Client: The target is a cysteine-rich CPCC domain-containing protein: MVDTGCRCEKPTKLLRMEADFSADPIWCDICNFNLDLPKLPLSFELKNELMKWILEYGKWLDLNTDKLVNRAFELQREHNEWGFRLFLKVESELGNQYCIRFSPSTSVETYIQRDLF

The starting minibinder is: SVLKEILEVLDKIIEVPEEKIQEIFQSEDLFELLKKLLKESDISPDIREYLKKLLMFAYRGVSGKKFSDSNIKEIVEIAKILRKLIIEEIANQ

The two are predicted to dock like this:
Amino acid sequence: MVDTGCRCEKPTKLLRMEADFSADPIWCDICNFNLDLPKLPLSFELKNELMKWILEYGKWLDLNTDKLVNRAFELQREHNEWGFRLFLKVESELGNQYCIRFSPSTSVETYIQRDLF
Amino acid sequence: SVLKEILEVLDKIIEVPEEKIQEIFQSEDLFELLKKLLKESDISPDIREYLKKLLMFAYRGVSGKKFSDSNIKEIVEIAKILRKLIIEEIANQ
């Protein structure tokens, strides 16, 4: 039993791959806690690729001006497409140990909802 | 004045038990305060960079996502550094 940071009463095999600010890319899909990427049974190379992908999350939002950049939807789409390609590798390496889903970012849409107020 | 408001929040982050930090970052008030501060042109670059780091966590917090133990430790470290920088900034005015 590996302590990945999940807070469920029993270890769960239901995972979600999802990008967010300053987060490891894998979450427990039940308790919604961010899991420790180093503790997951993934290759070192894939873990490095995932962290590069995470570092590019949110580049469609200018935090200094609180505004979306030009072509924000396109940047999010490209990031999601890259993420899906990585997800296929993650799914392959996890095999039957976990059931993982890809959750594409919708942060541009969420930001627009908040900005209307 | 806005610098003094954030100091009160930073004090809370540093002093509360770690399980309470999640609740602080779920606050819309903190989220809006951080965005307001980052729009000010007078903030030193070092303070600005640490405020951006906290705002990133605030985006996660208001979305209801949970922080790992390592996230919590990073938040506290950022808050300690930022508090020190802001106190020095005020003292030099």

Consultant: Every structure and outcome here comes from computational prediction, not from measurement.

Client: Binder Lys39, in helix 3, forms a salt bridge with target Asp66. Does Lys39Ser make the association less stable?

Consultant: No, predicted stability is about the same. Serine loses the bridge and only grazes target Asn64. Binder Lys35 also pairs with Asp66, which may make this bridge dispensable. The starting sequence remains the working design.

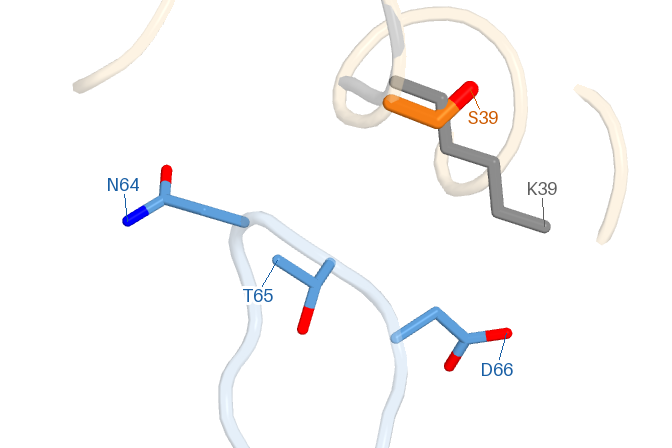
Lys39Ser near target Asn64 and Asp66, with the old side chain gray, the new one orange and target residues blue. The close-ups each come from a single predicted structure, whose polar contacts are dashed; the text counts only contacts that most of the models share.

Client: Binder Arg60, in helix 4, touches target Asp20 and Ala23 and hydrogen-bonds to the backbone of Phe21 and Ser22. Binder loop residue Lys66 lies against target Asn32 and Phe33. Up, down or flat: how does Arg60Lys+Lys66Leu affect binding?

Consultant: Far down, in the prediction, so neither replacement stays. No reliable binding arrangement emerges, and this mutant cannot separate their effects.

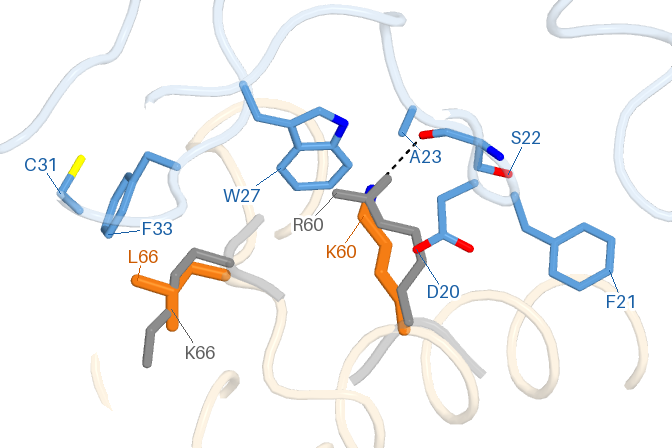
Arg60Lys+Lys66Leu with target Asp20, Phe21, Ser22 and Phe33.

Client: Binder Tyr59, in helix 4, rests on target Phe21 and Leu61. What's the likely effect of Tyr59Met?

Consultant: Likely no real change in predicted binding. Methionine keeps only the Phe21 contact, while binder Lys66 gains a backbone hydrogen bond to target Asn34. A flexible hydrophobic chain seems an adequate substitute for the ring, but the working design keeps tyrosine.

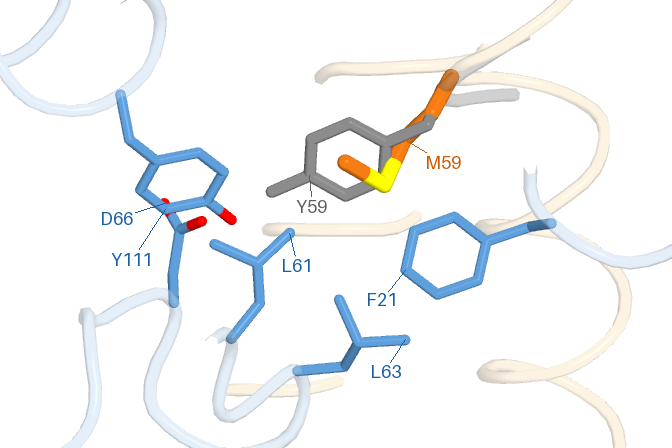
Tyr59Met with target Phe21, Leu61 and Leu63.

Client: Binder Met56, also in helix 4, sits against target Phe21 and Leu63. Summarise the binding consequence of Met56Glu+Tyr59Arg.

Consultant: Reduced binding is predicted, with no dependable pose, and the pair is dropped. Two charged side chains probably suit this hydrophobic patch poorly.

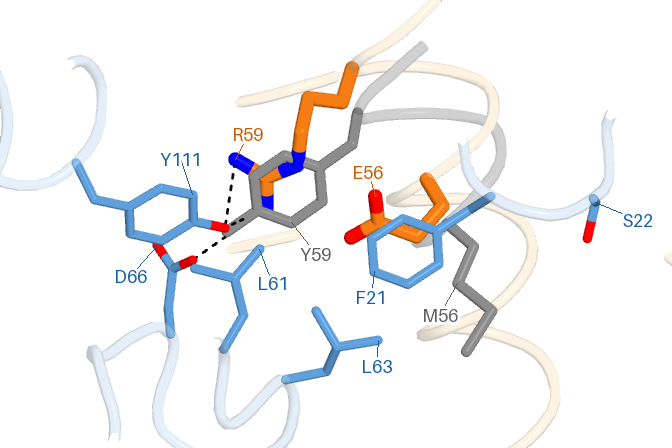
Met56Glu+Tyr59Arg with target Phe21, Leu61 and Leu63.

Client: Binder Lys52, in helix 4, leans on target Leu63. Does Lys52Asn+Arg60Asn, which also removes the arginine beside target Asp20, make a better or a worse binder?

Consultant: A far worse one, as modelled, so it is set aside. Its placement is uncertain. Short, polar asparagines may lack the packing surface of the longer chains, though neither can be blamed alone.

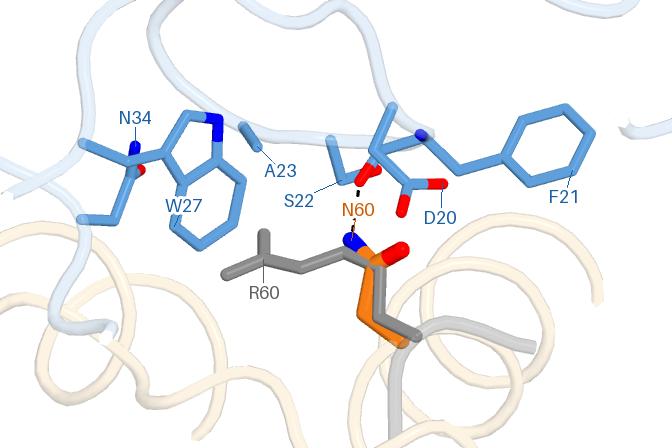
Arg60Asn with target Asp20, Phe21, Ser22 and Ala23.

Client: Binder Lys39 pairs with target Asp66, and binder Lys66 shares a backbone hydrogen bond with target Asn32. Characterise the outcome of Lys39Tyr+Lys66Asn.

Consultant: Impaired binding is predicted, without a trustworthy pose, and both lysines stay. Since position 39 tolerates serine, I suspect either tyrosine's bulk or poorer packing by asparagine at 66.

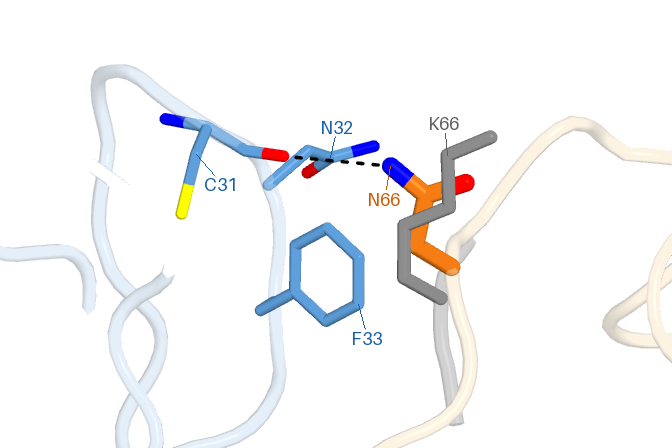
Lys66Asn with target Cys31, Asn32 and Phe33.

Client: Take binder Arg60 alone, with its contacts from target Asp20 to Ala23. Does Arg60Lys make the association less stable?

Consultant: Yes, it is predicted to be far less stable, with no clear docking position, so arginine stays. Lysine preserves the positive charge, which suggests that side-chain shape matters more here than charge.

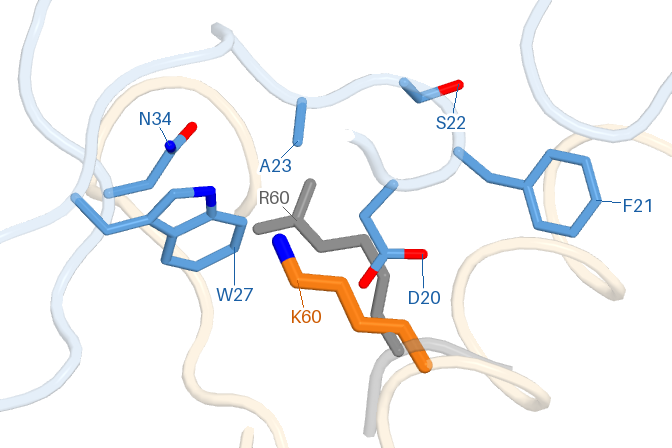
Arg60Lys with target Asp20, Phe21, Ser22 and Ala23.

Client: Binder loop residue Lys65 forms salt bridges with target Glu18 and Asp20 and lies against Trp27. Binder Asn71, in helix 5, just brushes target Ser22 and Asn34. Is binding up, down or flat with Lys65Ile+Asn71Ser?

Consultant: Sharply down, by prediction, and neither is kept. No convincing complex forms. Isoleucine cannot pair with the two acidic residues, which is the likelier cause, although serine may contribute.

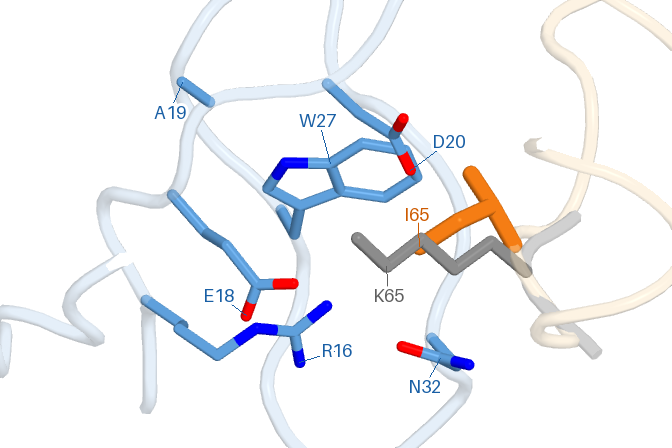
Lys65Ile laid onto the earlier design's pose, with target Glu18, Asp20 and Trp27.

Client: Binder Met56 touches target Phe21 and Leu63, and binder Lys66 touches target Asn32 and Phe33. What's the likely effect of Met56Gln+Lys66Tyr?

Consultant: Likely a gain in binding, as computed, and this becomes the working design. Gln56 preserves the packing and adds a hydrogen bond to target Ser22. Tyr66 keeps the old contacts and adds a backbone hydrogen bond to target Asn34. Adding polar bonds without sacrificing packing plausibly helps, but either replacement could be responsible.

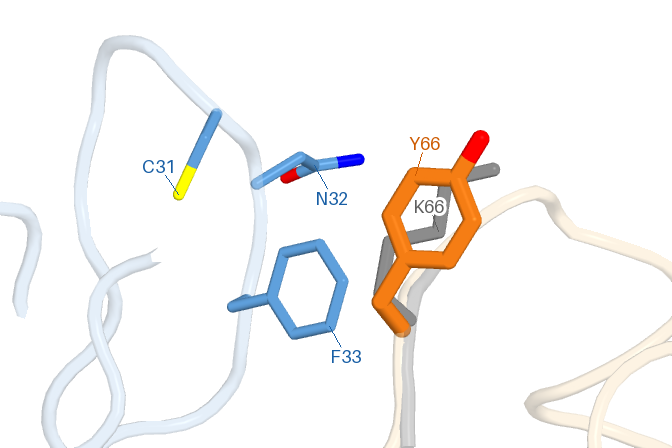
Lys66Tyr with target Cys31, Asn32 and Phe33.

Client: Binder Lys52 still rests on target Leu63. Does Lys52Trp make a better or a worse binder?

Consultant: A much worse predicted binder, so lysine stays. There is no reliable pose to inspect, but the rigid double ring may not fit where a slender chain does.

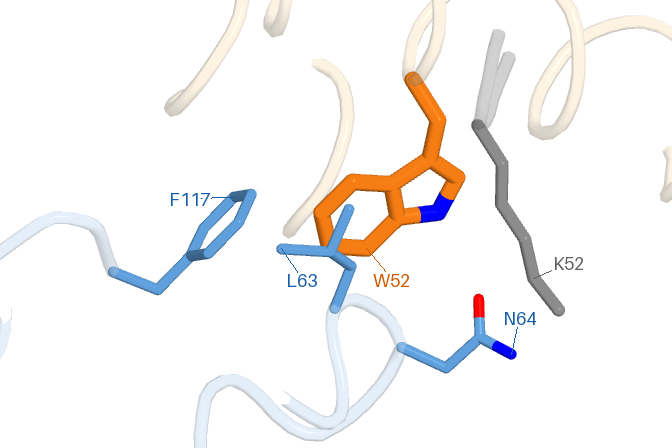
Lys52Trp with target Leu63, Asn64 and Phe117.

Client: Binder Gln56 contacts target Phe21, Ser22 and Leu63. Characterise the outcome of Gln56Tyr.

Consultant: Severely impaired binding is predicted, and glutamine is retained. The mutant cannot be placed with confidence; a site that accepts methionine and glutamine may be too tight for a ring.

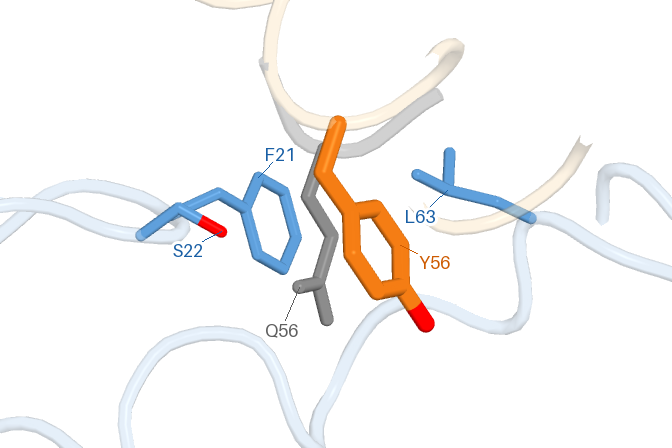
Gln56Tyr with target Phe21, Ser22 and Leu63.

Client: Near that glutamine, binder Tyr59 touches target Phe21 and Leu61 and now hydrogen-bonds to Asp66. Does Gln56Asn+Tyr59Arg make the association less stable?

Consultant: Yes, modelled stability falls, so both are discarded. Both residues touch target Phe21, and Arg59 makes a salt bridge with Asp66 and a hydrogen bond to Tyr111. However, target Leu63 loses contact with binder positions 52, 55 and 56, and hydrogen bonds to target Ser22 and Asn64 disappear. The new polar contacts apparently cannot compensate.

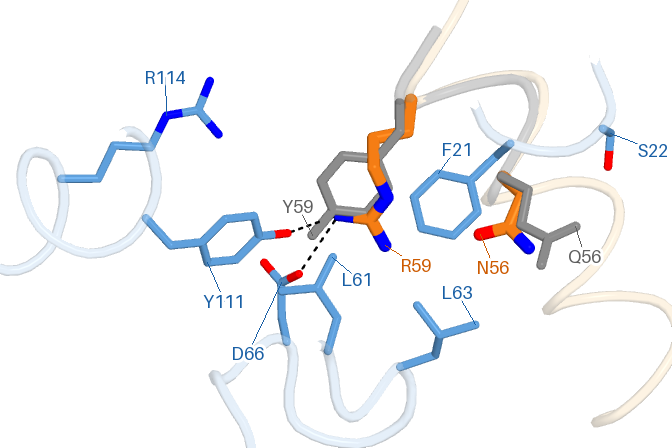
Gln56Asn+Tyr59Arg with target Phe21, Leu63, Asp66 and Tyr111.

Client: Binder Lys35, in helix 3, forms a salt bridge with target Asp66 but sits near the target's positive Arg114. Up, down or flat for Lys35His?

Consultant: Predicted binding goes down, and lysine stays. Histidine still touches Asp66, but a hydrogen bond replaces the salt bridge. That charge pair seems worth any repulsion from Arg114.

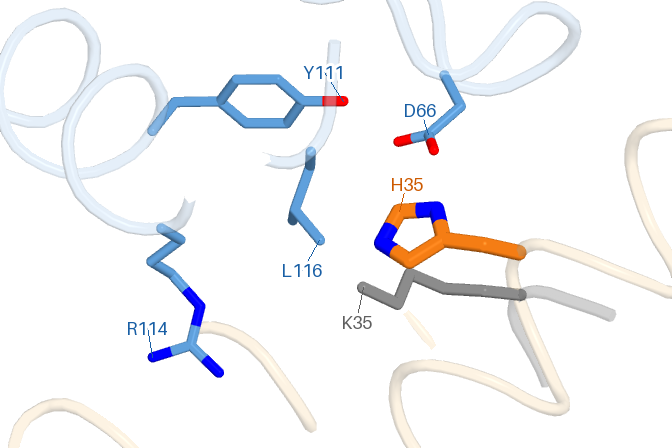
Lys35His with target Asp66 and Arg114.

Client: Binder Asn71 only skims target Ser22 and Asn34. What's the likely effect of Asn71Gln?

Consultant: A gain in binding is expected, and Gln71 joins the working design. It lies against target Asn34 and hydrogen-bonds to it, probably because one extra methylene brings the same amide within reach.

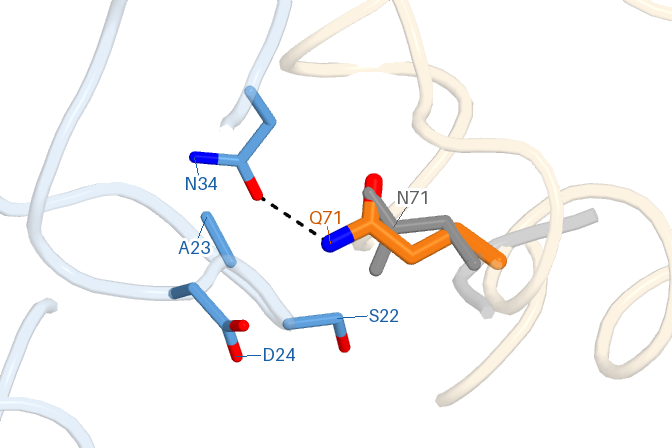
Asn71Gln with target Ser22 and Asn34.

Client: Binder Gln56 meets target Phe21, Ser22 and Leu63, while binder Lys65 engages target Glu18, Asp20 and Trp27. Summarise the consequence of Gln56Glu+Lys65Gly.

Consultant: Greatly reduced binding is predicted, with no credible pose, so neither carries forward. Glycine removes the side chain behind two salt bridges, and glutamate puts a charge beside hydrophobic residues. Either could hurt.

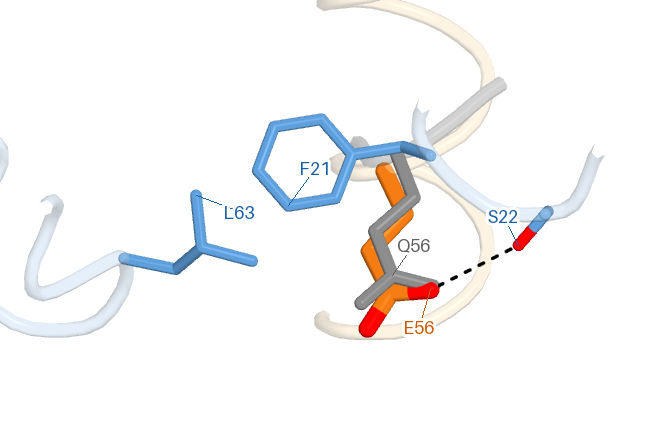
Gln56Glu with target Phe21, Ser22 and Leu63.

Client: Binder Lys39 now hardly reaches target Asn64, Thr65 and Asp66, and binder Tyr66 lies on target Asn32 and Phe33. Is Lys39Arg+Tyr66Arg a better or a worse binder?

Consultant: A worse one in the prediction, so the working design stands. Yet Arg39 gains a salt bridge with target Asp66, and Arg66 keeps the packing and both backbone hydrogen bonds. The contacts do not explain the loss.

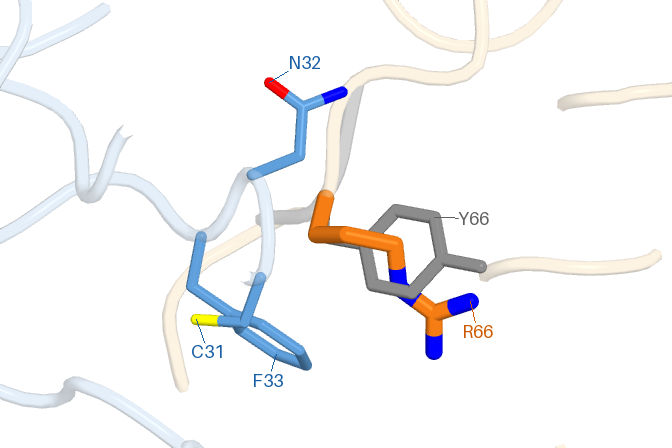
Tyr66Arg with target Cys31, Asn32 and Phe33.

Client: Binder Phe31, in helix 3, makes only glancing contact with target Arg114. Characterise the outcome of Phe31Lys.

Consultant: Essentially unchanged binding, as computed. Lysine brings a like charge near Arg114 at little apparent cost, suggesting a peripheral position. Phenylalanine stays.

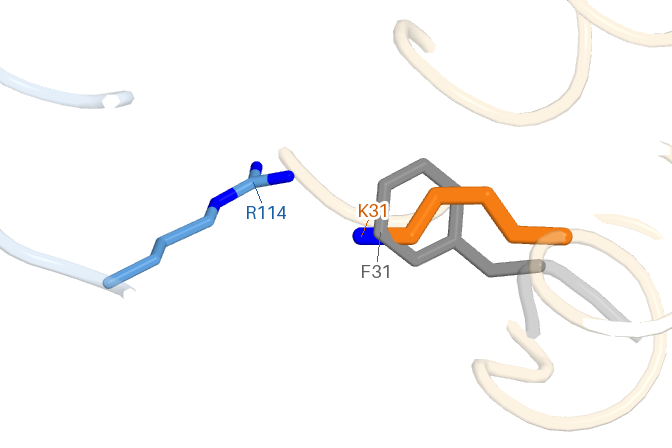
Phe31Lys with target Arg114.

Client: Binder Asp69, in helix 5, forms a salt bridge with target Arg7, and binder Gln56 hydrogen-bonds to target Ser22. Does Gln56Leu+Asp69Glu make the association less stable?

Consultant: Yes, far less stable in the model, and both are dropped. Leu56 still touches target Phe21 and Leu63 but cannot bond to Ser22, while Glu69 has no lasting target contact. Binder Lys52 also leaves target Leu63, and binder Tyr66 loses its backbone bond to target Asn34. These losses may add up, but neither replacement is isolated.

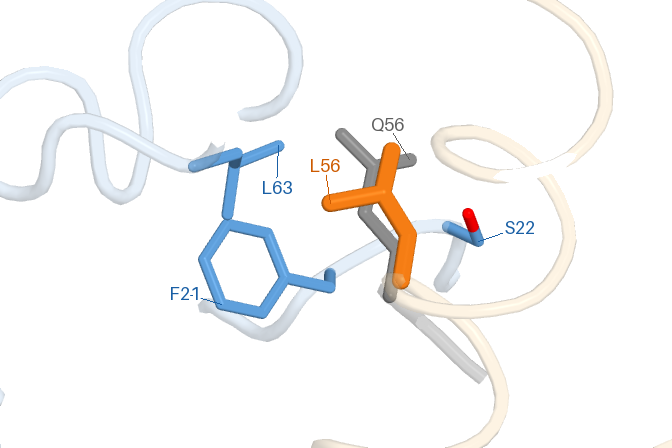
Gln56Leu with target Phe21, Ser22 and Leu63.

Client: Binder Lys20, in helix 2, has no consistent target contact. Binder Arg60 touches target Asp20, Phe21 and Ala23 and bonds to the Ser22 backbone. Up, down or flat for Lys20Glu+Arg60Ile?

Consultant: Up, by prediction, and both enter the working design. Glu20 makes no lasting contact either, and Ile60 rests on target Asp20 alone. Binder Glu18 gains a salt bridge with target Arg7, while binder Arg48, Phe57 and Tyr59 lose contacts with target Asn64, Ser22 and Asp66, respectively. Compact, branched isoleucine may fit where lysine and asparagine do not, or the added negative charge may draw helix 2 toward Arg7. The contacts do not settle it.

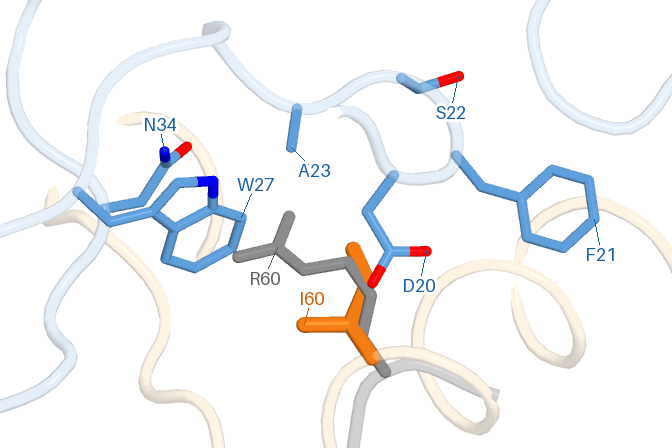
Arg60Ile with target Asp20, Phe21, Ser22 and Ala23.

Client: Which design is best overall?

Consultant: The one carrying Lys20Glu+Met56Gln+Arg60Ile+Lys66Tyr+Asn71Gln. It is predicted to bind far better than the start, with a confidently modelled interface.

Its sequence is: SVLKEILEVLDKIIEVPEEEIQEIFQSEDLFELLKKLLKESDISPDIREYLKKLLQFAYIGVSGKYFSDSQIKEIVEIAKILRKLIIEEIANQ

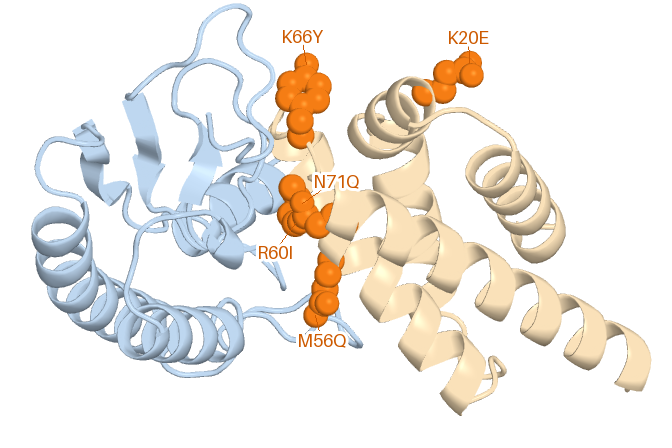
The whole final complex, with the target pale blue, the binder pale orange and side chains that differ from the start as orange spheres.

Client: What does this target want from a binder?

Consultant: The predictions favor covering target Phe21, Leu61 and Leu63 with binder helix 4: slender lysine at 52, leucine at 55, an uncharged, flexible chain such as glutamine at 56, and tyrosine or methionine at 59. Along target Asn32 to Asn34, they favor backbone hydrogen bonds from the binder's loop, with tyrosine at 66, and glutamine's reach at 71.

They also favor charge pairs: binder Lys65 with target Glu18 and Asp20, binder Lys35 with target Asp66, and binder Asp69 and Glu18 with target Arg7. Binder position 60 accepts arginine, or isoleucine alongside Glu20, while positions 31 and 39 appear less important.

In the binder, the predictions argue against large rings at 52 or 56, lysine at 60 and histidine at 35. Less certainly, because these come only in paired replacements, they disfavor charges at 56 or 59, lengthening Asp69 and removing Lys65.